Client: The target is a YiiX/YebB-like N1pC/P60 family cysteine hydrolase from Apilactobacillus: MRNGDLLFVRSKNSKLEQMIADSTSQKHDYTHVGILIDKHVVNATTKYGCIKESLDEFISEQKAPIDIFRIMNKRIDFDLIRQRAEAMLGLPYNHSFLQANKGLYCSELITEIFKDYHIFQLEPLKFGTGEQVKYWEQYYQKLGLTLPKDELGSSPNSLVDSDKLKFVETIKKAG

The starting design is a 75-residue minibinder: LRNDTPAVVESALFYLGQQEDDMRDLARQGRFDEAVYREFRDDLRKYLRKPPRPVAPVIRRLLALAAELVRRARQ

Structure prediction before any mutation:
């Protein structure tokens, strides 16, 4: 693994995580993403907001294998990436998934770090069909909102589909 | 890493509210069994080790709720 590598995980411990995986892709089932910075993972978490934790601690928290992807762009200035990631520490989690709102959701952290590198393209938020849509309507009602229409954003599953990413390895959990 | 800012606390409270709603919904559907109980219990216990300090009482309340819901399901 190298600095700037992206860690994709498939934790499905909550209804929210299940619905993220089910609603945002039929090809992949990732639920969270973080970035490797100097043997630490920077990620936006629902429990603690934007934090930096050791790589070993991040890996120990996962029950499923972790897929590692690398951005194939030689012009990336890692010092800038580190600086951006560190500036985001302490921000709260953005539960609305609306990028105009305060805080960051997991993939939003990544797209903001790589802003202006043209690695990722934002897409309309995906809410699936049928039961998935009903879940998201109730979810947004708890935030005092209706289901967003045509709001651009991302998910771990939309990020992993970037043609600028290459699979590096899978970290298997020994338990 | 502990973060007790008002913004992080507010965000954590929303997360915990979602956990409470999930547990109650599963119980209403008759789907709050031992395996579901253990998943919520273990997650909440892990969170209680290093919570944003103002939310610790809420986590304890949810642990009690999970125990009550599984106890009802056993009857």
């Amino acid at each position: 693994m190298r600095n700037g590598d992206l860690l994709f995980v498939r934790s499905k411990n909550s209804k929210l995580e299940q619905m993220i995986a089910d609603s945002t892709s039929q090809k992949h089932d990732y639920t969270h993403v973080g970035i490797l910075i100097d043997k630490h993972v920077v990620n936006a978490t629902t429990k603690y907001g934007c934090i930096k934790e050791s790589l070993d601690e991040f890996i120990s928290e996962q029950k499923a294998p972790i897929d590692i992807f690398r951005i194939m762009n030689k012009r990336i200035d890692f010092d800038l990436i580190r600086q951006r990631a560190e500036a985001m520490l302490g921000l709260p989690y953005n539960h609305s998934f609306l990028q105009a709102n305060k805080g960051l959701y997991c993939s939003e952290l990544i797209t903001e770090i790589f802003k202006d590198y043209h690695i990722f393209q934002l897409e309309p938020l995906k809410f699936g069909t049928g039961e998935q849509v009903k879940y998201w309507e109730q979810y947004y009602q708890k935030l005092g909102l209706t289901l967003p229409k045509d709001e651009l954003g991302s998910s771990p599953n939309s990020l992993v589909d970037s043609d600028k990413l290459k699979f590096v390895e899978t970290i298997k959990k020994a338990g | 890493l502990r973060n007790d800012t008002p913004a992080v606390v507010e965000s954590a409270l929303f997360y915990l509210g979602q956990q409470e709603d999930d547990m109650r919904d599963l119980a209403r559907q008759g789907r709050f069994d031992e395996a579901v109980y253990r998943e919520f219990r273990d997650d909440l216990r892990k969170y209680l080790r290093k919570p944003p300090r103002p939310v610790a009482p809420v986590i304890r309340r949810l642990l009690a709720l999970a125990a009550e819901l599984v106890r009802r399901a056993r009857q």

Consultant: None of these binders has been made or assayed, so every structure and outcome is a computed prediction.

Client: What does the first trial, S11F in the binder's first helix, do?

Consultant: Computed binding goes down sharply from the starting design, which is our reference until something beats it. The binder's Ser11 hydrogen-bonds to the target's His95 through both backbone and side chain, whereas the variant has no reliable placement on the target. Phenylalanine removes the hydroxyl and probably crowds a close approach between the chains.

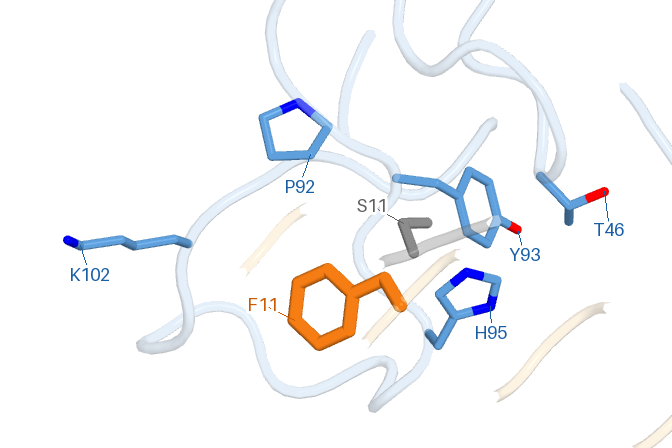
S11F is shown with the old side chain in gray, the new one in orange and target residues, including Pro92, Tyr93 and His95, in blue. Throughout, dashed lines are the polar contacts of just the one model drawn; a bond that most other predictions lack is treated as absent in the text.

Client: How about V8I with Q19D, in the same helix?

Consultant: The pair scores below the reference. Ile8 keeps valine's contact with the target's Pro92 and adds Tyr48, while Asp19 forms a salt bridge with the target's Lys47, where Gln19 had no stable partner. The binder's Ala12 and Tyr15 also gain packing. However, its Ser11 and Tyr47 lose their hydrogen bonds to the target's His95 and Lys47 backbone, respectively, which may outweigh the gains.

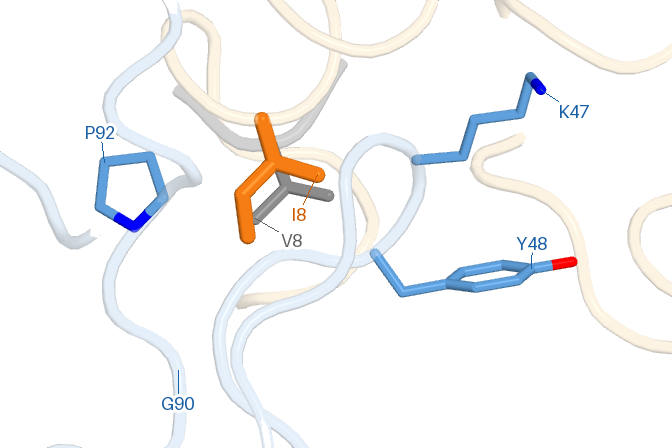
V8I is shown near the target's Lys47, Tyr48, Gly90 and Pro92.

Client: And R72Q, in the third helix?

Consultant: Computed binding is essentially unchanged, so the reference stays. Neither side chain holds a contact with the target, which probably explains why the charge is dispensable. A hydrogen bond appears between the binder's Gln18 and the target's Lys142, without evident benefit.

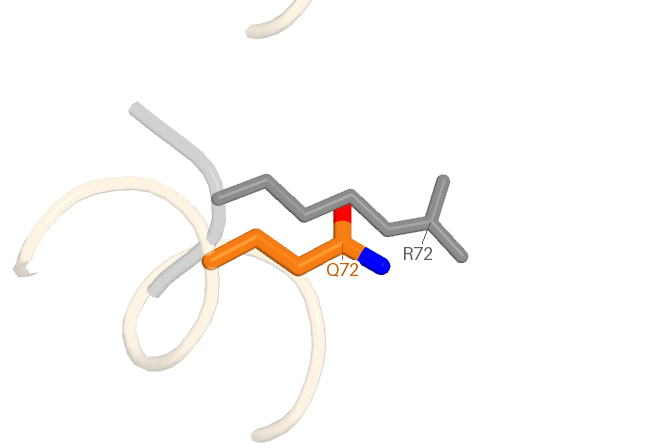
R72Q is shown with no target residue near enough to draw.

Client: What happens with D43L, in the second helix?

Consultant: It is predicted to bind worse. The binder's Asp43 forms a salt bridge with the target's Lys47, which leucine only grazes, and the binder's Phe14 also loses contact with the target's Lys142. The likely cost is putting a hydrocarbon where a negative charge complemented the lysine.

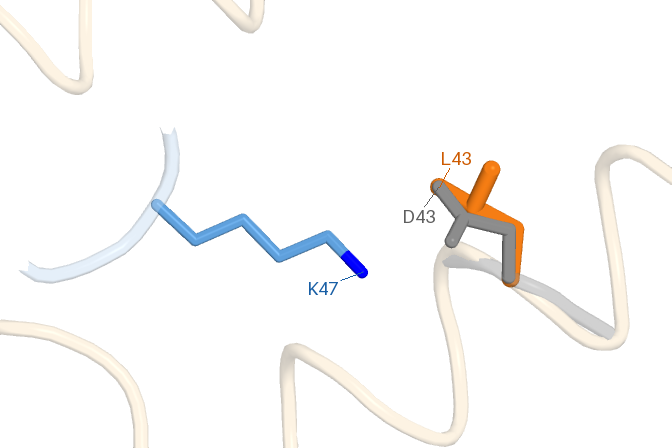
D43L is shown beside the target's Lys47.

Client: How does D22E, in the first helix, fare?

Consultant: It scores level with the reference and is not kept. The binder's Asp22 only brushes the target's Lys15. The longer glutamate rests against Ser14 and Lys15 on the target and hydrogen-bonds to the latter's backbone. The cost of ordering a more flexible side chain may cancel those gains.

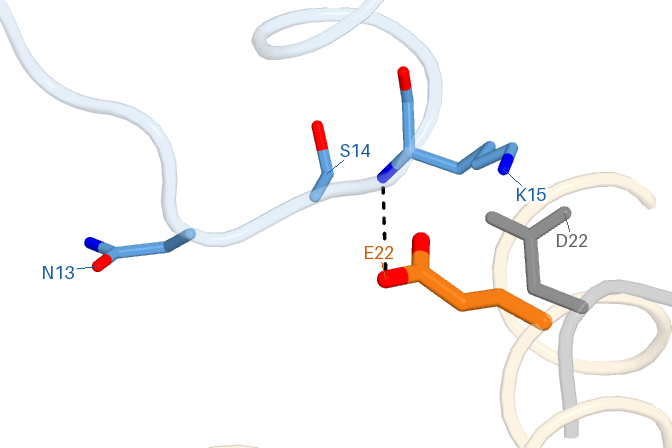
D22E is shown with the target's Asn13, Ser14 and Lys15.

Client: What about Q19N?

Consultant: This variant is predicted to bind much worse, and no convincing bound arrangement emerges. The binder's Gln19 has no lasting target contact, so contacts don't explain it. Asparagine, like the aspartate tried earlier, favors helices less than glutamine does, so it might unsettle the first helix.

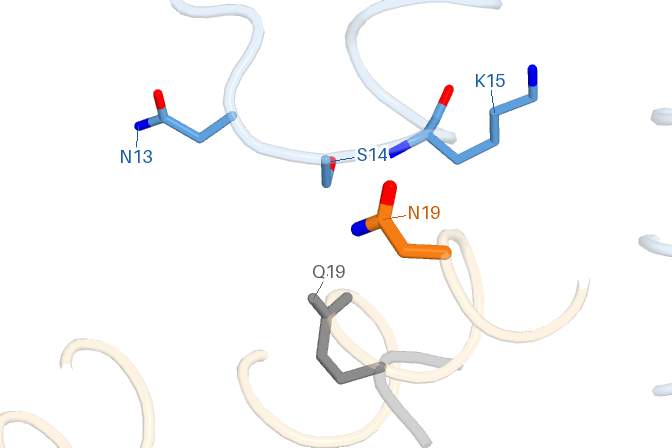
Q19N is overlaid on the reference's pose, near the target's Asn13, Ser14 and Lys15.

Client: What comes of A7K in the first helix together with Y47H in the second?

Consultant: Computed binding drops steeply, leaving the binder's position uncertain. In the reference, the binder's Ala7 sits against the target's Pro92. Its Tyr47 lies along the target's Lys47 and Tyr48 and hydrogen-bonds to that lysine's backbone. Histidine may be too short to do the same, or lysine too bulky at position 7, but this trial cannot separate them.

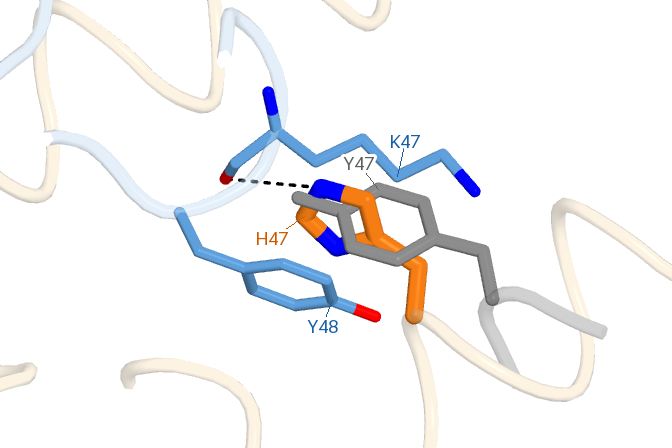
Y47H is shown with the target's Lys47 and Tyr48.

Client: And N3L, in the binder's opening loop?

Consultant: It scores above the reference and takes its place. Asn3 hardly reaches the target's Gly90, whereas Leu3 settles against the target's Tyr48. An aromatic ring offers a good surface for a nonpolar side chain, which plausibly accounts for the gain.

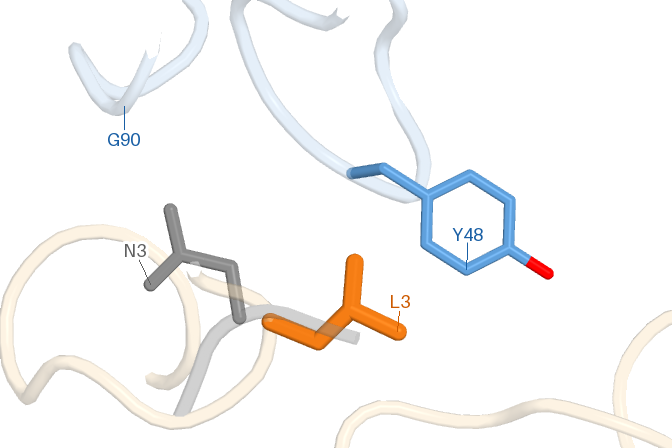
N3L is shown near the target's Tyr48 and Gly90.

Client: With Leu3 in place, what does A12R in the first helix do?

Consultant: Computed binding goes up, so the reference now carries N3L and A12R. Ala12 only skims the target's Thr46 and Lys47, while arginine reaches its Tyr48, and a long side chain with a flat, charged tip suits an aromatic ring. The binder's Val8 also picks up contact with the target's Pro92, and its Ser11 bonds to the target's Tyr93 backbone. Meanwhile, the binder's Leu3 and Lys50 lose their interactions with Tyr48, and its Ala7 leaves Pro92, so the benefit may come from the whole rearrangement.

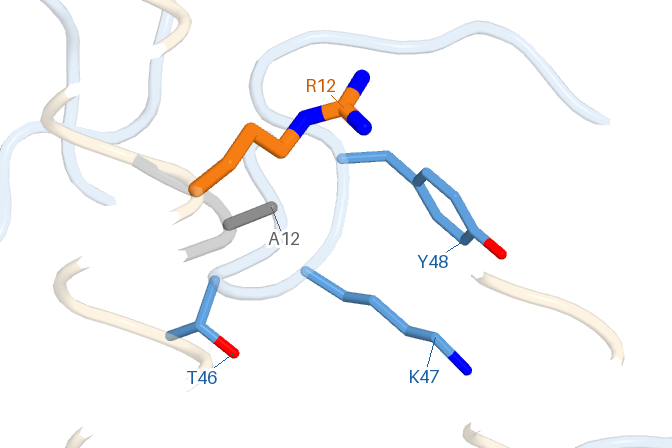
A12R is shown with the target's Thr46, Lys47 and Tyr48.

Client: How does F14N, further along that helix, compare?

Consultant: It scores far below the reference. The binder's Phe14 nestles among the target's His95, Tyr139, Lys142 and Leu143, and with asparagine there is no dependable model of the complex. A small polar amide presumably cannot cover those rings and aliphatic chains as a phenyl group does.

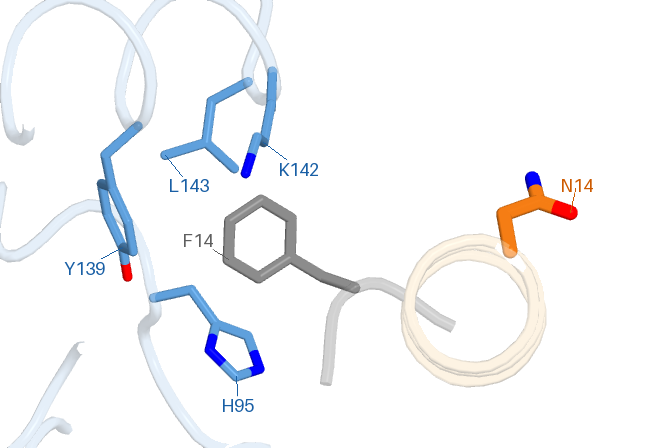
F14N is overlaid on the reference's pose, with the target's His95, Tyr139, Lys142 and Leu143.

Client: What does V8I do by itself?

Consultant: It is predicted to bind about equally well, and valine stays. The binder's Val8 leans on the target's Pro92, while isoleucine makes only glancing contact with that proline and neighboring Gly90. This points toward Q19D as the trouble in the earlier pair, although the reference has changed since then.

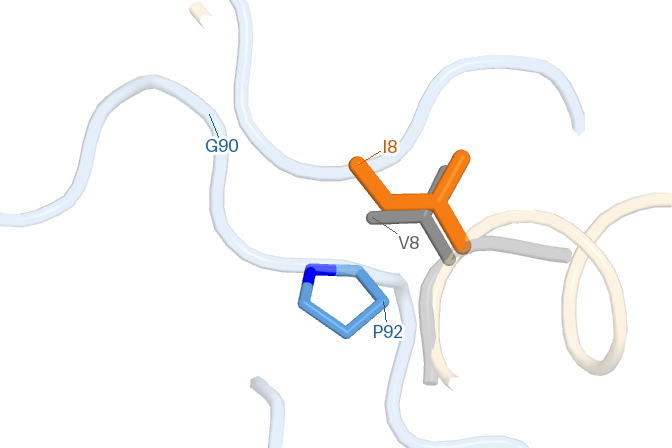
V8I is shown beside the target's Gly90 and Pro92.

Client: And S11I?

Consultant: Computed binding falls a long way, with no trustworthy placement for the variant. In this reference, the binder's Ser11 hydrogen-bonds to the target's His95 and the backbone of its Tyr93. Isoleucine, like phenylalanine, is larger and lacks a hydroxyl, suggesting that this site needs something small and polar.

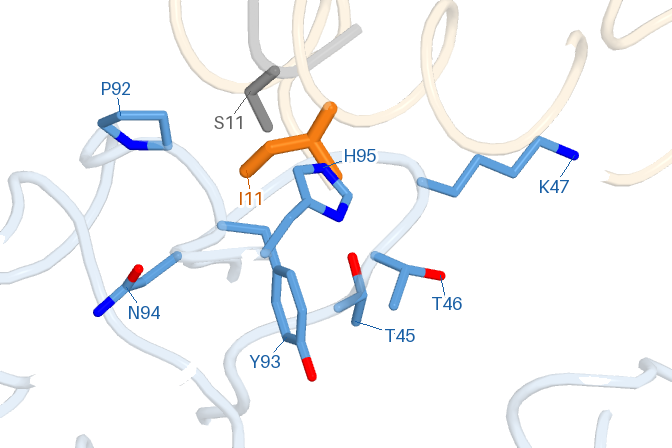
S11I is overlaid on the reference's pose, amid target residues including Thr46, Pro92, Tyr93 and His95.

Client: What is the result of V36P, in the second helix?

Consultant: It scores about the same and is not carried forward. Neither residue engages the target consistently. Proline often disrupts helices, but this position probably lies near the start of one, where it is more easily accommodated.

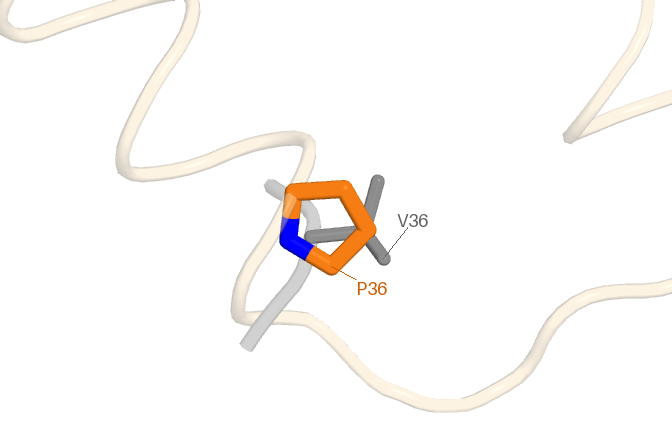
V36P is shown with no target residue within drawing range.

Client: How about T5H and P51A, both in binder loops?

Consultant: Together they are predicted to bind better, and both join the reference. Neither position has a persistent target contact before or after. The binder's Val8 and Arg12 even lose their packing against the target's Pro92 and Tyr48, and its Gln18 loses a hydrogen bond to the target's Lys142. The contacts therefore don't explain the gain. Altered loop shape might, but neither mutation can be credited alone.

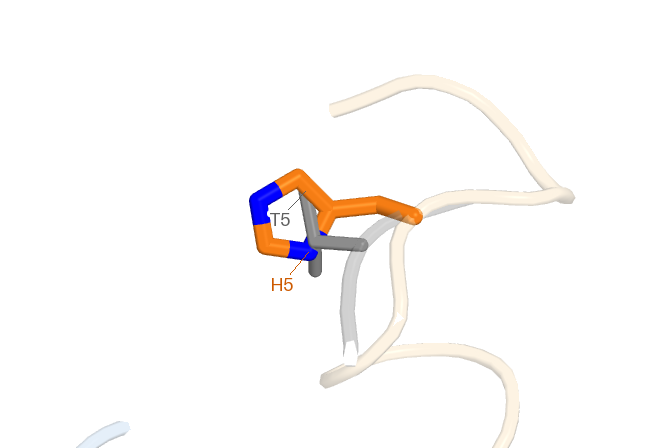
T5H is shown with no target residue close enough to include.

Client: What about S11F combined with Y47Q?

Consultant: That pair scores far below the reference. The binder's Phe11 presses against the target's Lys47, Tyr48, Gly49, Pro92 and Tyr93, keeping the backbone hydrogen bond to His95 but losing serine's side-chain bond. The binder's Gln47 still contacts Lys47 and Tyr48, but lacks tyrosine's bond to the Lys47 backbone. Its Arg12 now bonds to that backbone and meets Tyr48, and its Tyr15 reaches His95. Added contacts apparently cannot replace the original hydrogen bonds. S11F was very damaging alone, so the share due to Y47Q is unknown.

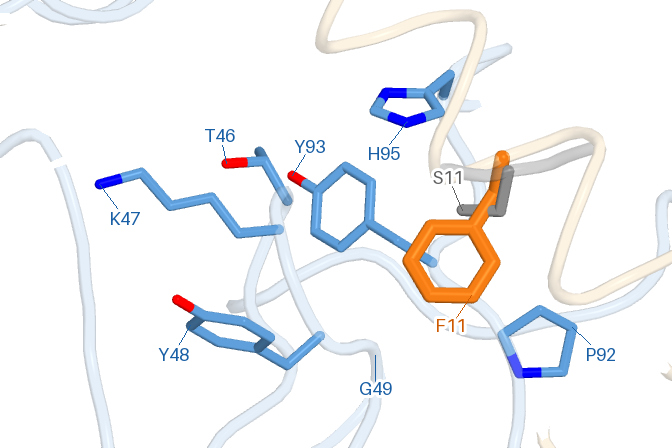
S11F is shown among target residues including Lys47, Tyr48, Gly49, Pro92, Tyr93 and His95.

Client: Which design is best overall?

Consultant: The one carrying N3L, T5H, A12R and P51A, which has a confidently modelled interface and is predicted to bind far better than the start: LRLDHPAVVESRLFYLGQQEDDMRDLARQGRFDEAVYREFRDDLRKYLRKAPRPVAPVIRRLLALAAELVRRARQ

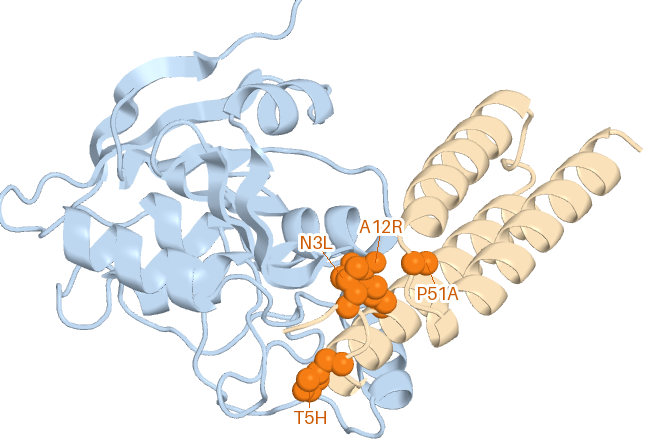
The whole final complex is shown with the target in pale blue, the binder in pale orange and the side chains changed from the start as orange spheres.

Client: So what does this target want from a binder?

Consultant: The predictions favor a first helix with a small hydrogen-bonding residue, Ser11, at the target's His95, and a large hydrophobic one, Phe14, against its His95, Tyr139, Lys142 and Leu143. Along that helix, the binder's Tyr15 covers the target's Thr46 and Lys47, and its Gln18 meets the target's Tyr139. From the second helix, Tyr47 supplies a ring against the target's Lys47 and Tyr48 plus a bond to the Lys47 backbone, though no trial isolates its contribution.

Acidic side chains appear to suit the target's lysines. In the final model, the binder's Asp21 and Glu39 form salt bridges with the target's Lys142 and Lys63, and its Asp22 bonds to the target's Lys15 backbone. The predictions also favor keeping the binder's Asp43 over leucine and its Gln19 over asparagine.

They disfavor bulky nonpolar residues at binder position 11, a small polar one at 14, and trading the central hydrogen bonds for extra packing. None of the retained mutations holds a steady target contact in the final model, so what the predictions favor is preserving the core of the interface while varying the positions and loops around it.